Substitutions in an antibody Fv against a bacterial beta-propeller

Our target is a six-bladed beta-propeller from bacteria, possibly one domain of it: MARGKMEPRMKRLLTTGLLALGLLALSSGWGHALPIKTEILNPQKKMIGRAHVYIDYVELLDPAEQLKGRVGFVKADGRFQLFIVRDGDKQEWVGRAANRRLYDTKGKLLALYDWTTFWVYVYTPEGEKLGQARCLSFRGICAAGVASYLTGLLEPQ

We start from this antibody Fv, numbered sequentially along each chain: VH: QVQLVQSGAEVKKPGSSVKVSCKASGYTFTIYDISWVRQAPGQGLEYLGYIDPSDGYTNYNDKFKGRVTITADKSTSTAYMELSSLRSEDTAVYYCARDGYYTYYGSENVWGQGTMVTVSS VL: DVVMTQSPLSLPVTLGQPASISCRSSQSLEDIDAPPMLYWFQQRPGQSPRRLIYKASYRASGVPDRFSGSGSGTDFTLKISRVEAEDVGVYYCMQSNYYPITFGQGTKLEIK

Predicted complex (target, then binder):
């Protein structure tokens, strides 16, 4: 189980995050505050995915609105860890975001990202554009989610 | 150089509509968002919404939803803001502004000169 | 909507003296791996607003280094180390962590 490989504090925060994901999804289903919904675009601005952005997680969907995963985070020691929720509540730690960079669990740099007021942009480590998304709120979690989608981090290994 | 030039001042009656233009020059119009902000006399700034000129995507402040329409004409590099069902409290200077980022498409946040809209009978 | 509260609303300052303007948000602007999307604008009399600070602490191009921004969470500050005559105007904070974008009510800086 993914939780068995994490620090105890991260397990508690991840469990809290999973509970928060469930509660936020239910509570935000009828409000105007969340989620912020946006499209994930390739470099030619063609829609290739969707993101539903919450305060502390993002849902990533294909163009047909099939859920590909939920990307959440925990903050420990000034750093953020990413996790994916797949097949219901099964959690998997898949990477880390820091200094506008996305890494896998082994520390390999997967992507660079940056943003403006309304846009997140994602690049390969070499600086080649992978895609972009309109992120109206929470640019950090939006960027991490969009980058996870565009780099294939959400796909099973 | 980047410029946003707005249409001139307007005087309108309550219940009517106003359409303010914002002509962009000095950059590729379709790669930057245009935001609209207003300022009532002697008061602060209030956000209305924005448009992505490349595909016409808009997002509005819910306070103005149903009364504000933002459009863009790629052929003339011009954004428009239309406010309907005008009231006296809509009297304000209306600004367009280009969103800026500093790494990939330009670093400059640029504002138009403002358009005074006065709503009175 | 997130409320941005500025203090003071009126700030008379002697030339050459420092000035400090506070901005407080009703909700935390903390995000993962991102600075607060907190901006400071200056509006000189009769002019359009101009951006001074973005992402809480980064000076915009062409802004003198006597301007600095700081803060996190809900509390943010704009400082002017030595006020000059050209600094007269109204200063606004703005947040874009929450939609819609919202501004503080403004701080009028005057030379006394």
């Amino acid at each position: 189980m993914a939780r068995g490989k994490m620090e105890p504090r991260m397990k508690r925060l991840l469990t809290t995050g999973l509970l928060a994901l469930g509660l936020l999804a239910l509570s935000s289903g009828w409000g105007h505050a969340l989620p912020i919904k946006t499209e994930i675009l390739n470099p030619q601005k063609k829609m290739i995915g969707r993101a539903h952005v919450y305060i502390d997680y993002v849902e990533l969907l294909d163009p047909a609105e099939q859920l590909k995963g939920r990307v959440g985070f925990v903050k420990a020691d000034g750093r953020f860890q990413l996790f994916i929720v797949r097949d219901g509540d099964k959690q998997e730690w898949v990477g880390r975001a820091a200094n506008r960079r996305l890494y896998d669990t082994k520390g390999k740099l997967l992507a660079l990202y940056d943003w403006t007021t309304f846009w997140v942009y994602v690049y390969t480590p070499e600086g080649e554009k992978l895609g972009q998304a309109r992120c109206l709120s929470f640019r950090g979690i939006c960027a991490a989610g969009v980058a996870s989608y565009l780099t294939g981090l959400l796909e099973p290994q | 150089q980047v410029q946003l030039v707005q249409s001139g001042a307007e005087v309108k009656k309550p219940g009517s509509s106003v359409k303010v233009s914002c002509k962009a020059s000095g950059y590729t119009f379709t790669i930057y968002d245009i935001s609209w902000v207003r300022q009532a006399p002697g008061q602060g700034l209030e956000y209305l919404g924005y448009i992505d000129p490349s595909d016409g995507y808009t997002n509005y402040n819910d306070k103005f939803k149903g009364r504000v329409t933002i459009t863009a004409d790629k052929s003339t590099s011009t954004a428009y803001m239309e406010l309907s069902s005008l009231r006296s409290e809509d009297t304000a200077v209306y600004y367009c502004a280009r969103d800026g980022y500093y790494t990939y498409y330009g670093s400059e946040n640029v504002w138009g000169q403002g358009t005074m809209v006065t709503v009175s009978s | 909507d997130v409320v941005m509260t500025q203090s003071p609303l009126s700030l008379p300052v002697t030339l050459g003296q420092p000035a400090s303007i506070s901005c407080r948000s009703s909700q935390s602007l903390e995000d993962i791996d991102a600075p607060p999307m907190l901006y400071w604008f200056q509006q000189r009399p009769g002019q359009s607003p101009r951006r001074l600070i973005y992402k809480a602490s980064y000076r915009a191009s062409g802004v003198p280094d006597r301007f600095s921004g700081s803060g996190s969470g809900t509390d943010f500050t704009l400082k002017i180390s030595r006020v000059e005559a050209e600094d007269v105007g109204v200063y606004y904070c703005m947040q874009s962590n929450y939609y819609p974008i919202t501004f503080g009510q403004g701080t009028k800086l005057e030379i006394k």

Every structure and effect on binding described here is a model's prediction, plausible perhaps, but never measured.

The first trial is heavy E108F, in CDR-H3, where the glutamate has no lasting contact with the target. Computed binding goes up, and this becomes the working design. The phenylalanine only grazes target T117, while light Y99 gains a contact with target F118 and several heavy-chain contacts drop away. These shifts do not clearly explain the gain.

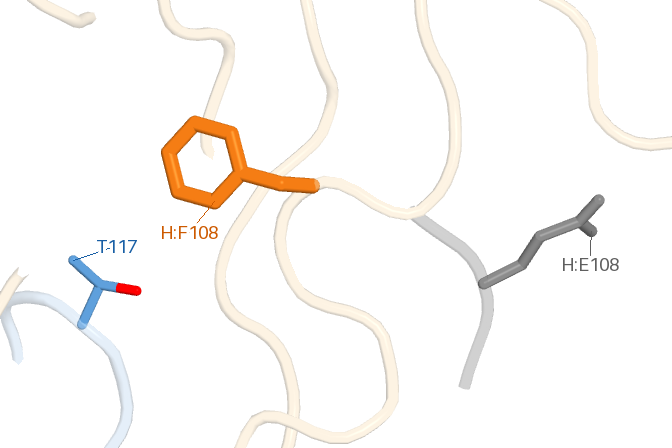
Heavy E108F beside target T117, with the old side chain in gray, the new one in orange and the target in blue. These views use one predicted model apiece and draw its polar contacts as dashes; the text counts only contacts that most of the models share.

Next comes light S96Y, in CDR-L3. The serine hydrogen-bonds to target R139 through its backbone. The predicted effect is strongly negative, and the model can no longer place the binder reliably. Probably there is too little room here for a ring.

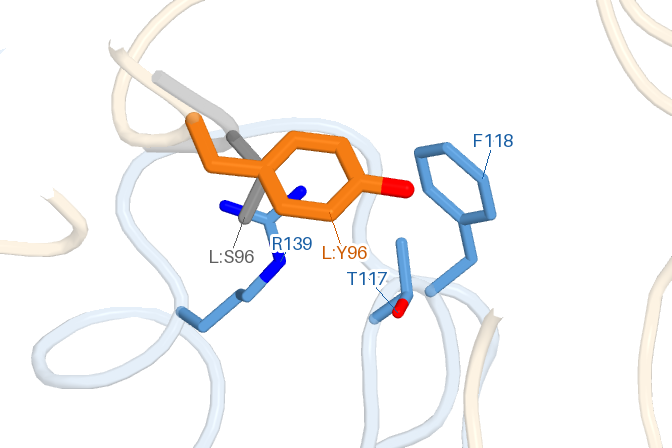
Light S96Y with target T117, F118 and R139.

Heavy D99Y replaces a CDR-H3 aspartate that lies against target T117 and hydrogen-bonds to it. By the model, this variant is far less likely to bind. No dependable pose emerges, which suggests that a bulky tyrosine cannot reproduce that short polar contact.

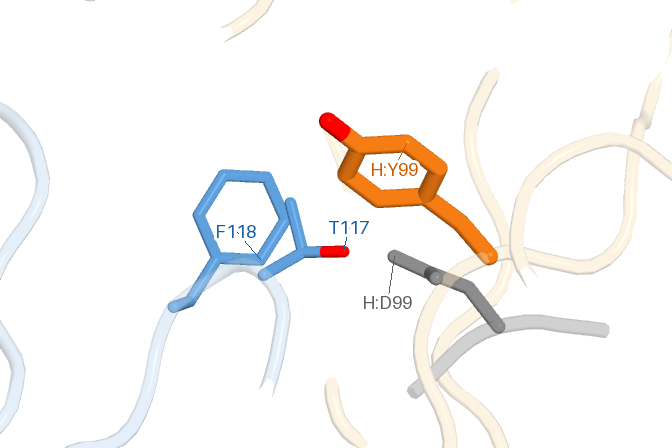
Heavy D99Y with target T117 and F118.

In CDR-H2, heavy Y50S changes a tyrosine that rests on target F118. Computed binding falls sharply, and the arrangement of the complex becomes uncertain. Serine is presumably too small to cover the phenylalanine as the tyrosine does.

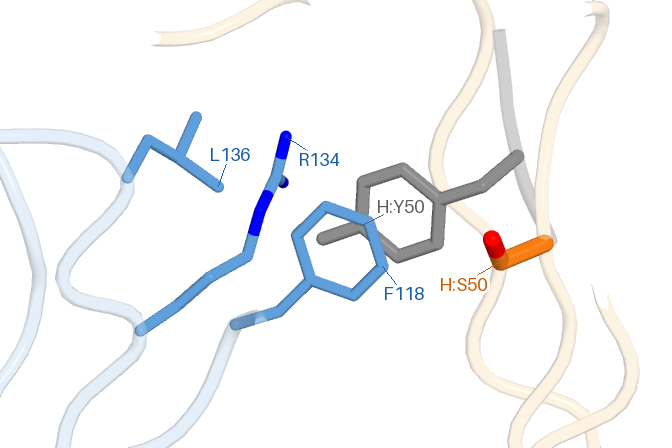
Heavy Y50S with target F118, R134 and L136.

Now consider a pair, heavy D52K/light N97R. The aspartate makes a salt bridge with target R134 and a hydrogen bond to W119, while the asparagine brushes the target stretch from L136 to R139. The pair is expected to reduce affinity greatly, and it yields no trustworthy pose. Both substitutions bring positive charge near target arginines, so repulsion is plausible, but we cannot separate their effects.

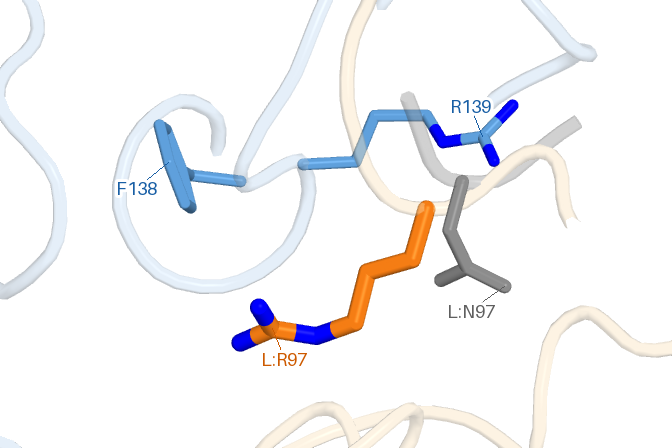
Light N97R with target F138 and R139.

Light N97D gives that same loosely touching asparagine a negative charge. The predicted effect is negative. The aspartate does form a salt bridge with target R139, and CDR-H3 picks up contacts, but light Y99 leaves target F118. Perhaps the bridge does not repay that loss and the cost of taking a charge out of water.

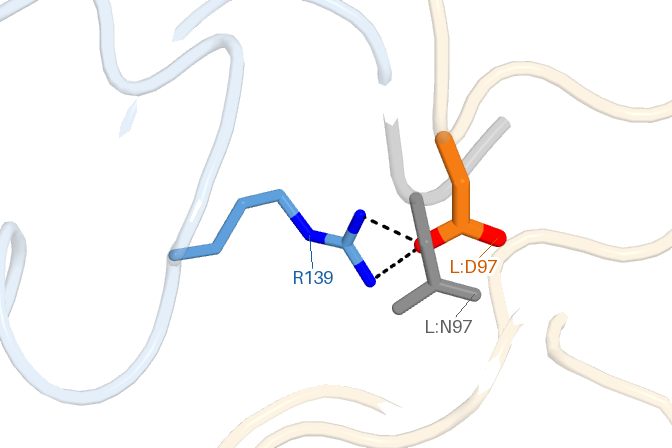
Light N97D with target R139.

One position along, light Y98F removes the hydroxyl from a ring that sits against target F138. Computed binding is essentially unchanged, and the working design keeps its tyrosine. The phenylalanine holds the same contact, and light D31 adds a hydrogen bond to the backbone of target F138. The hydroxyl seems dispensable.

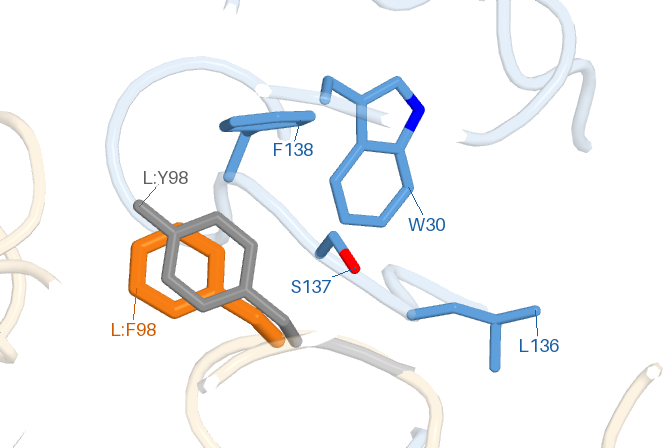
Light Y98F with target W30, L136, S137 and F138.

We move to CDR-L1 for light D31S. This aspartate touches target F138 and hydrogen-bonds to the target backbone at R139, G140 and I141. The model finds the variant less likely to bind and settles on no clear pose. Those backbone groups begin a helix, where a carboxylate can accept hydrogen bonds from exposed amides, and serine probably does that job less well.

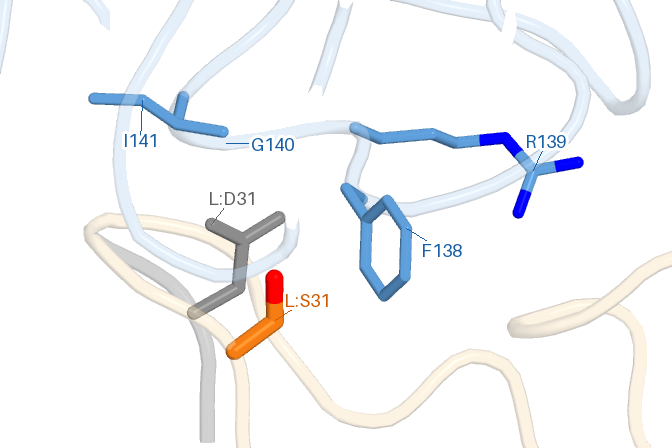
Light D31S with target F138, R139, G140 and I141.

Heavy Y50D/Y101L changes two tyrosines, the first lying on target F118 and the second just reaching target T116. Computed binding goes down. The new aspartate still meets F118, and the leucine skims target W115 and T116. Heavy D52 and D55 both lose their salt bridges to target R134, with D55 pairing with target K45 instead. Another acid may unsettle this already acidic patch, although the leucine could also contribute.

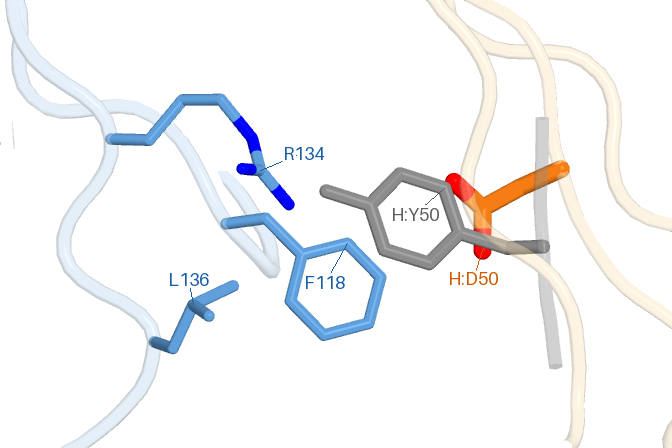
Heavy Y50D with target F118, R134 and L136.

Then we have heavy N59I/light I32F. The asparagine makes only faint contact with target L136, and the isoleucine nestles among target F73, F80, G140 and I141. The predicted effect is neutral, so neither substitution is kept. Heavy I59 now sits against L136, and light F32 trades F80 for target L82, A97 and A144. The added nonpolar contact may be worth little, or the two changes may cancel.

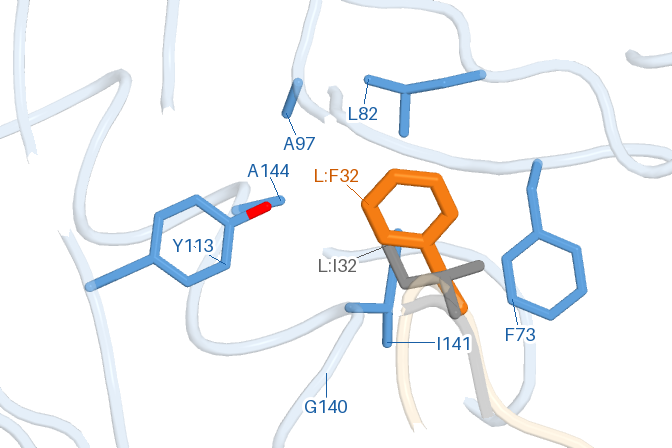
Light I32F with target F73, L82, A97, Y113, G140, I141 and A144.

Heavy Y57D/G100L alters a tyrosine that leans on target R134 and a glycine at the edge of target T116 and T117. This pair is much less likely to bind, by the model, and its placement is unresolved. Losing the ring against the arginine could be responsible, as could forcing a side chain into a tight part of CDR-H3.

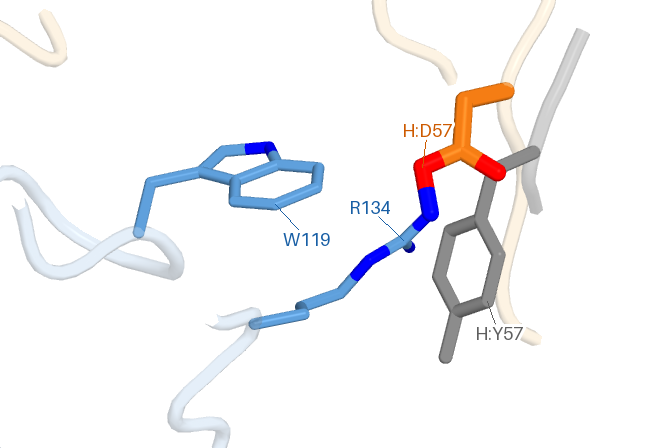
Heavy Y57D with target W119 and R134.

Heavy G100Q/light D33H changes that glycine again, along with an aspartate that contacts target A98 and N99 and hydrogen-bonds to target Y113 and the backbone of N99 and R100. Computed binding drops steeply, leaving no reliable structure to inspect. Histidine may break the polar network, or the glycine may tolerate no side chain. The pair cannot tell us which.

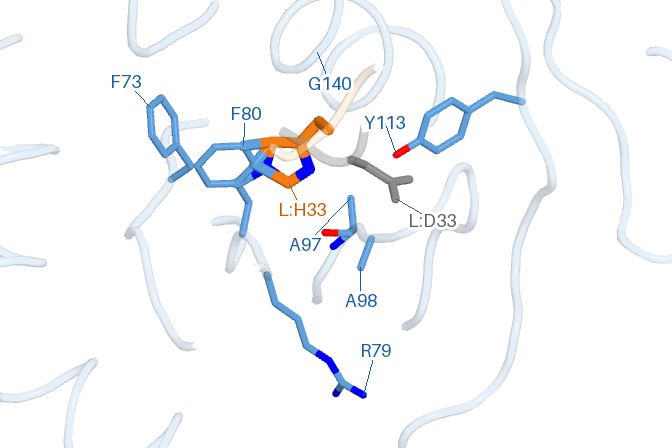
Light D33H with target F73, R79, F80, A97, A98, Y113 and G140.

Next is heavy Y104E/light M37Q. The tyrosine lies across target W115 and T116, and the methionine lightly touches target W115 and R139. Together they are expected to enhance affinity, and both join heavy E108F in the working design. The glutamate keeps the tyrosine's contacts and adds a backbone-to-backbone hydrogen bond with W115, while the glutamine's contacts stay slight. Closer backbone pairing may explain the gain, which comes even though light K55 now approaches the like-charged target R100. Still, neither substitution can take the credit alone.

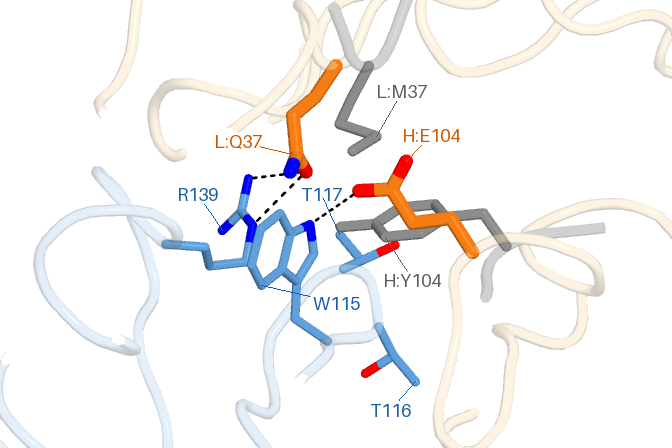
Heavy Y104E/light M37Q with target W115, T116, T117 and R139.

Light S96G returns us to the serine whose backbone bonds to target R139. The predicted effect is positive, and the glycine enters the working design. The backbone bond survives. Elsewhere, heavy D33 and Y101 gain hydrogen bonds to target W119 and Y123 respectively, and heavy Y102 meets target Y113, though a few other contacts go. Recalling the tyrosine tried here, we can infer that space is tight and that removing the side chain lets the loops settle.

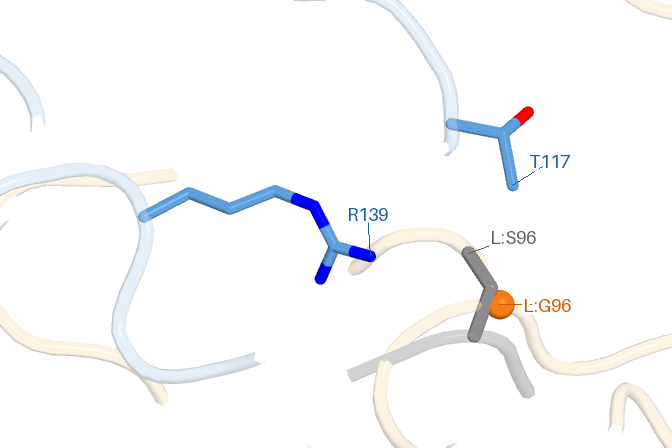
Light S96G with target T117 and R139.

Now light I32F appears on its own, replacing an isoleucine that here touches target F73, F80 and I141. Computed binding goes down. The ring keeps those neighbors and adds target L82, A97, G140 and A144, but heavy Y101 loses target Y121 and Y123, and heavy Y102 loses target Y113. The larger residue may shift the binder at the expense of CDR-H3. Its earlier neutral showing came with heavy N59I and in a different working design, either of which might account for the difference.

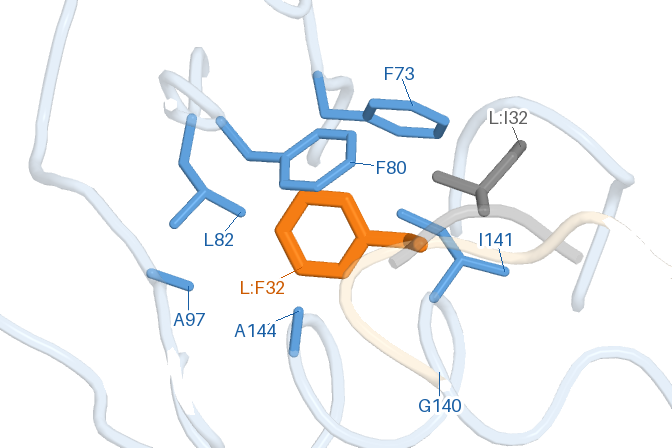
Light I32F with target F73, F80, L82, A97, G140, I141 and A144.

Heavy D99E/light D33V replaces two aspartates. The heavy one hydrogen-bonds to target T117, and the light one now rests on target F80, L82 and A98 while bonding to the backbone of target N99. The pair is expected to reduce affinity severely, and the model offers no convincing pose. Glutamate may be too long, and valine has no side-chain hydrogen bond to offer, so either could be the cause.

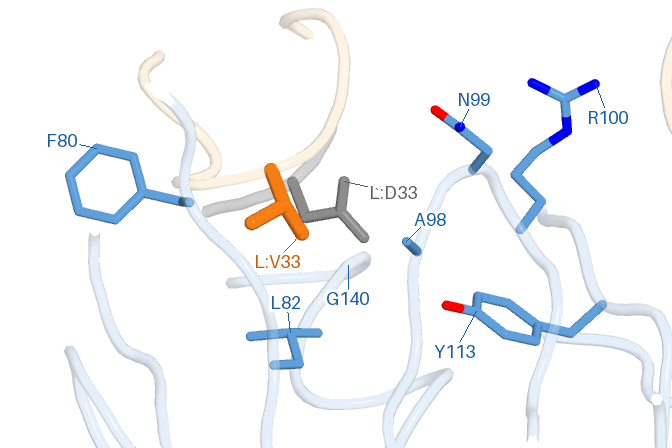
Light D33V with target F80, L82, A98, N99, R100, Y113 and G140.

Heavy Y101W enlarges a ring that lies against target Y121 and hydrogen-bonds to target Y123. The predicted effect is large and negative. Tryptophan only skims target T116 and Y121. Heavy Y102 also loses target Y113 and D114, and heavy E104 loses a hydrogen bond to target W115. The bigger ring apparently dislodges this stretch of CDR-H3, and new contacts with target T117 and F118 do not compensate.

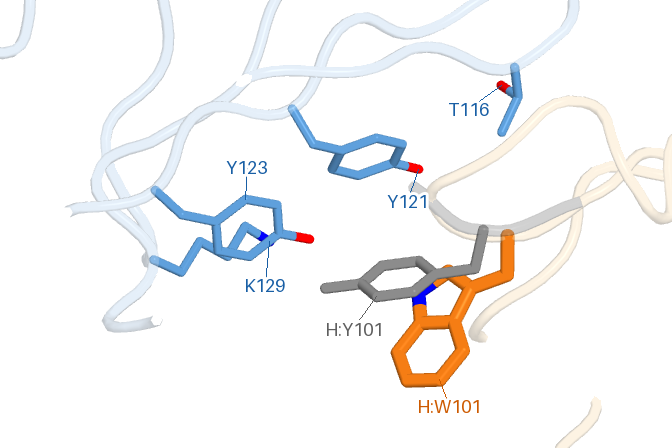
Heavy Y101W with target T116, Y121, Y123 and K129.

The best design overall therefore carries heavy Y104E/E108F and light M37Q/S96G. By the model, it is far more likely to bind than the start, and its interface is predicted with confidence. Here is its sequence: VH: QVQLVQSGAEVKKPGSSVKVSCKASGYTFTIYDISWVRQAPGQGLEYLGYIDPSDGYTNYNDKFKGRVTITADKSTSTAYMELSSLRSEDTAVYYCARDGYYTEYGSFNVWGQGTMVTVSS VL: DVVMTQSPLSLPVTLGQPASISCRSSQSLEDIDAPPQLYWFQQRPGQSPRRLIYKASYRASGVPDRFSGSGSGTDFTLKISRVEAEDVGVYYCMQGNYYPITFGQGTKLEIK

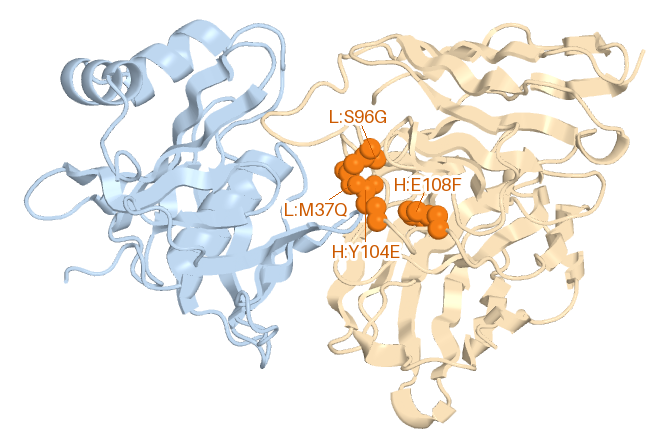
The whole final complex, with the target in pale blue, the binder in pale orange and the side chains that differ from the start as orange spheres.

So what does this target want from a binder? The predictions favor a CDR-H3 fitted closely along target Y113 to Y123, with a short aspartate at heavy 99 bonding to T117 and tyrosines at heavy 101 and 102 meeting the target's aromatic rings. They prefer phenylalanine to glutamate at heavy 108. They also favor heavy E104 together with light Q37, which in the final model hydrogen-bond to target W115 and R139 respectively. In CDR-H2, they favor tyrosine at heavy 50 against target F118 and, on the evidence of paired substitutions, keeping heavy D52 and Y57 beside target R134.

On the light chain, the predictions favor aspartate at 31 for the start of the target helix, isoleucine at 32 for the hydrophobic pocket, neutral asparagine at 97 and glycine at 96, where the backbone makes the contact. Light D33 and heavy G100 look worth keeping, though neither is tested alone. The model argues against bulk at light 96 and heavy 99, tryptophan at heavy 101, and probably positive charge near the target's arginines. It also cautions us against judging a substitution by its own new contacts, since an added salt bridge or a better-filled pocket can come with losses elsewhere and lower predicted affinity.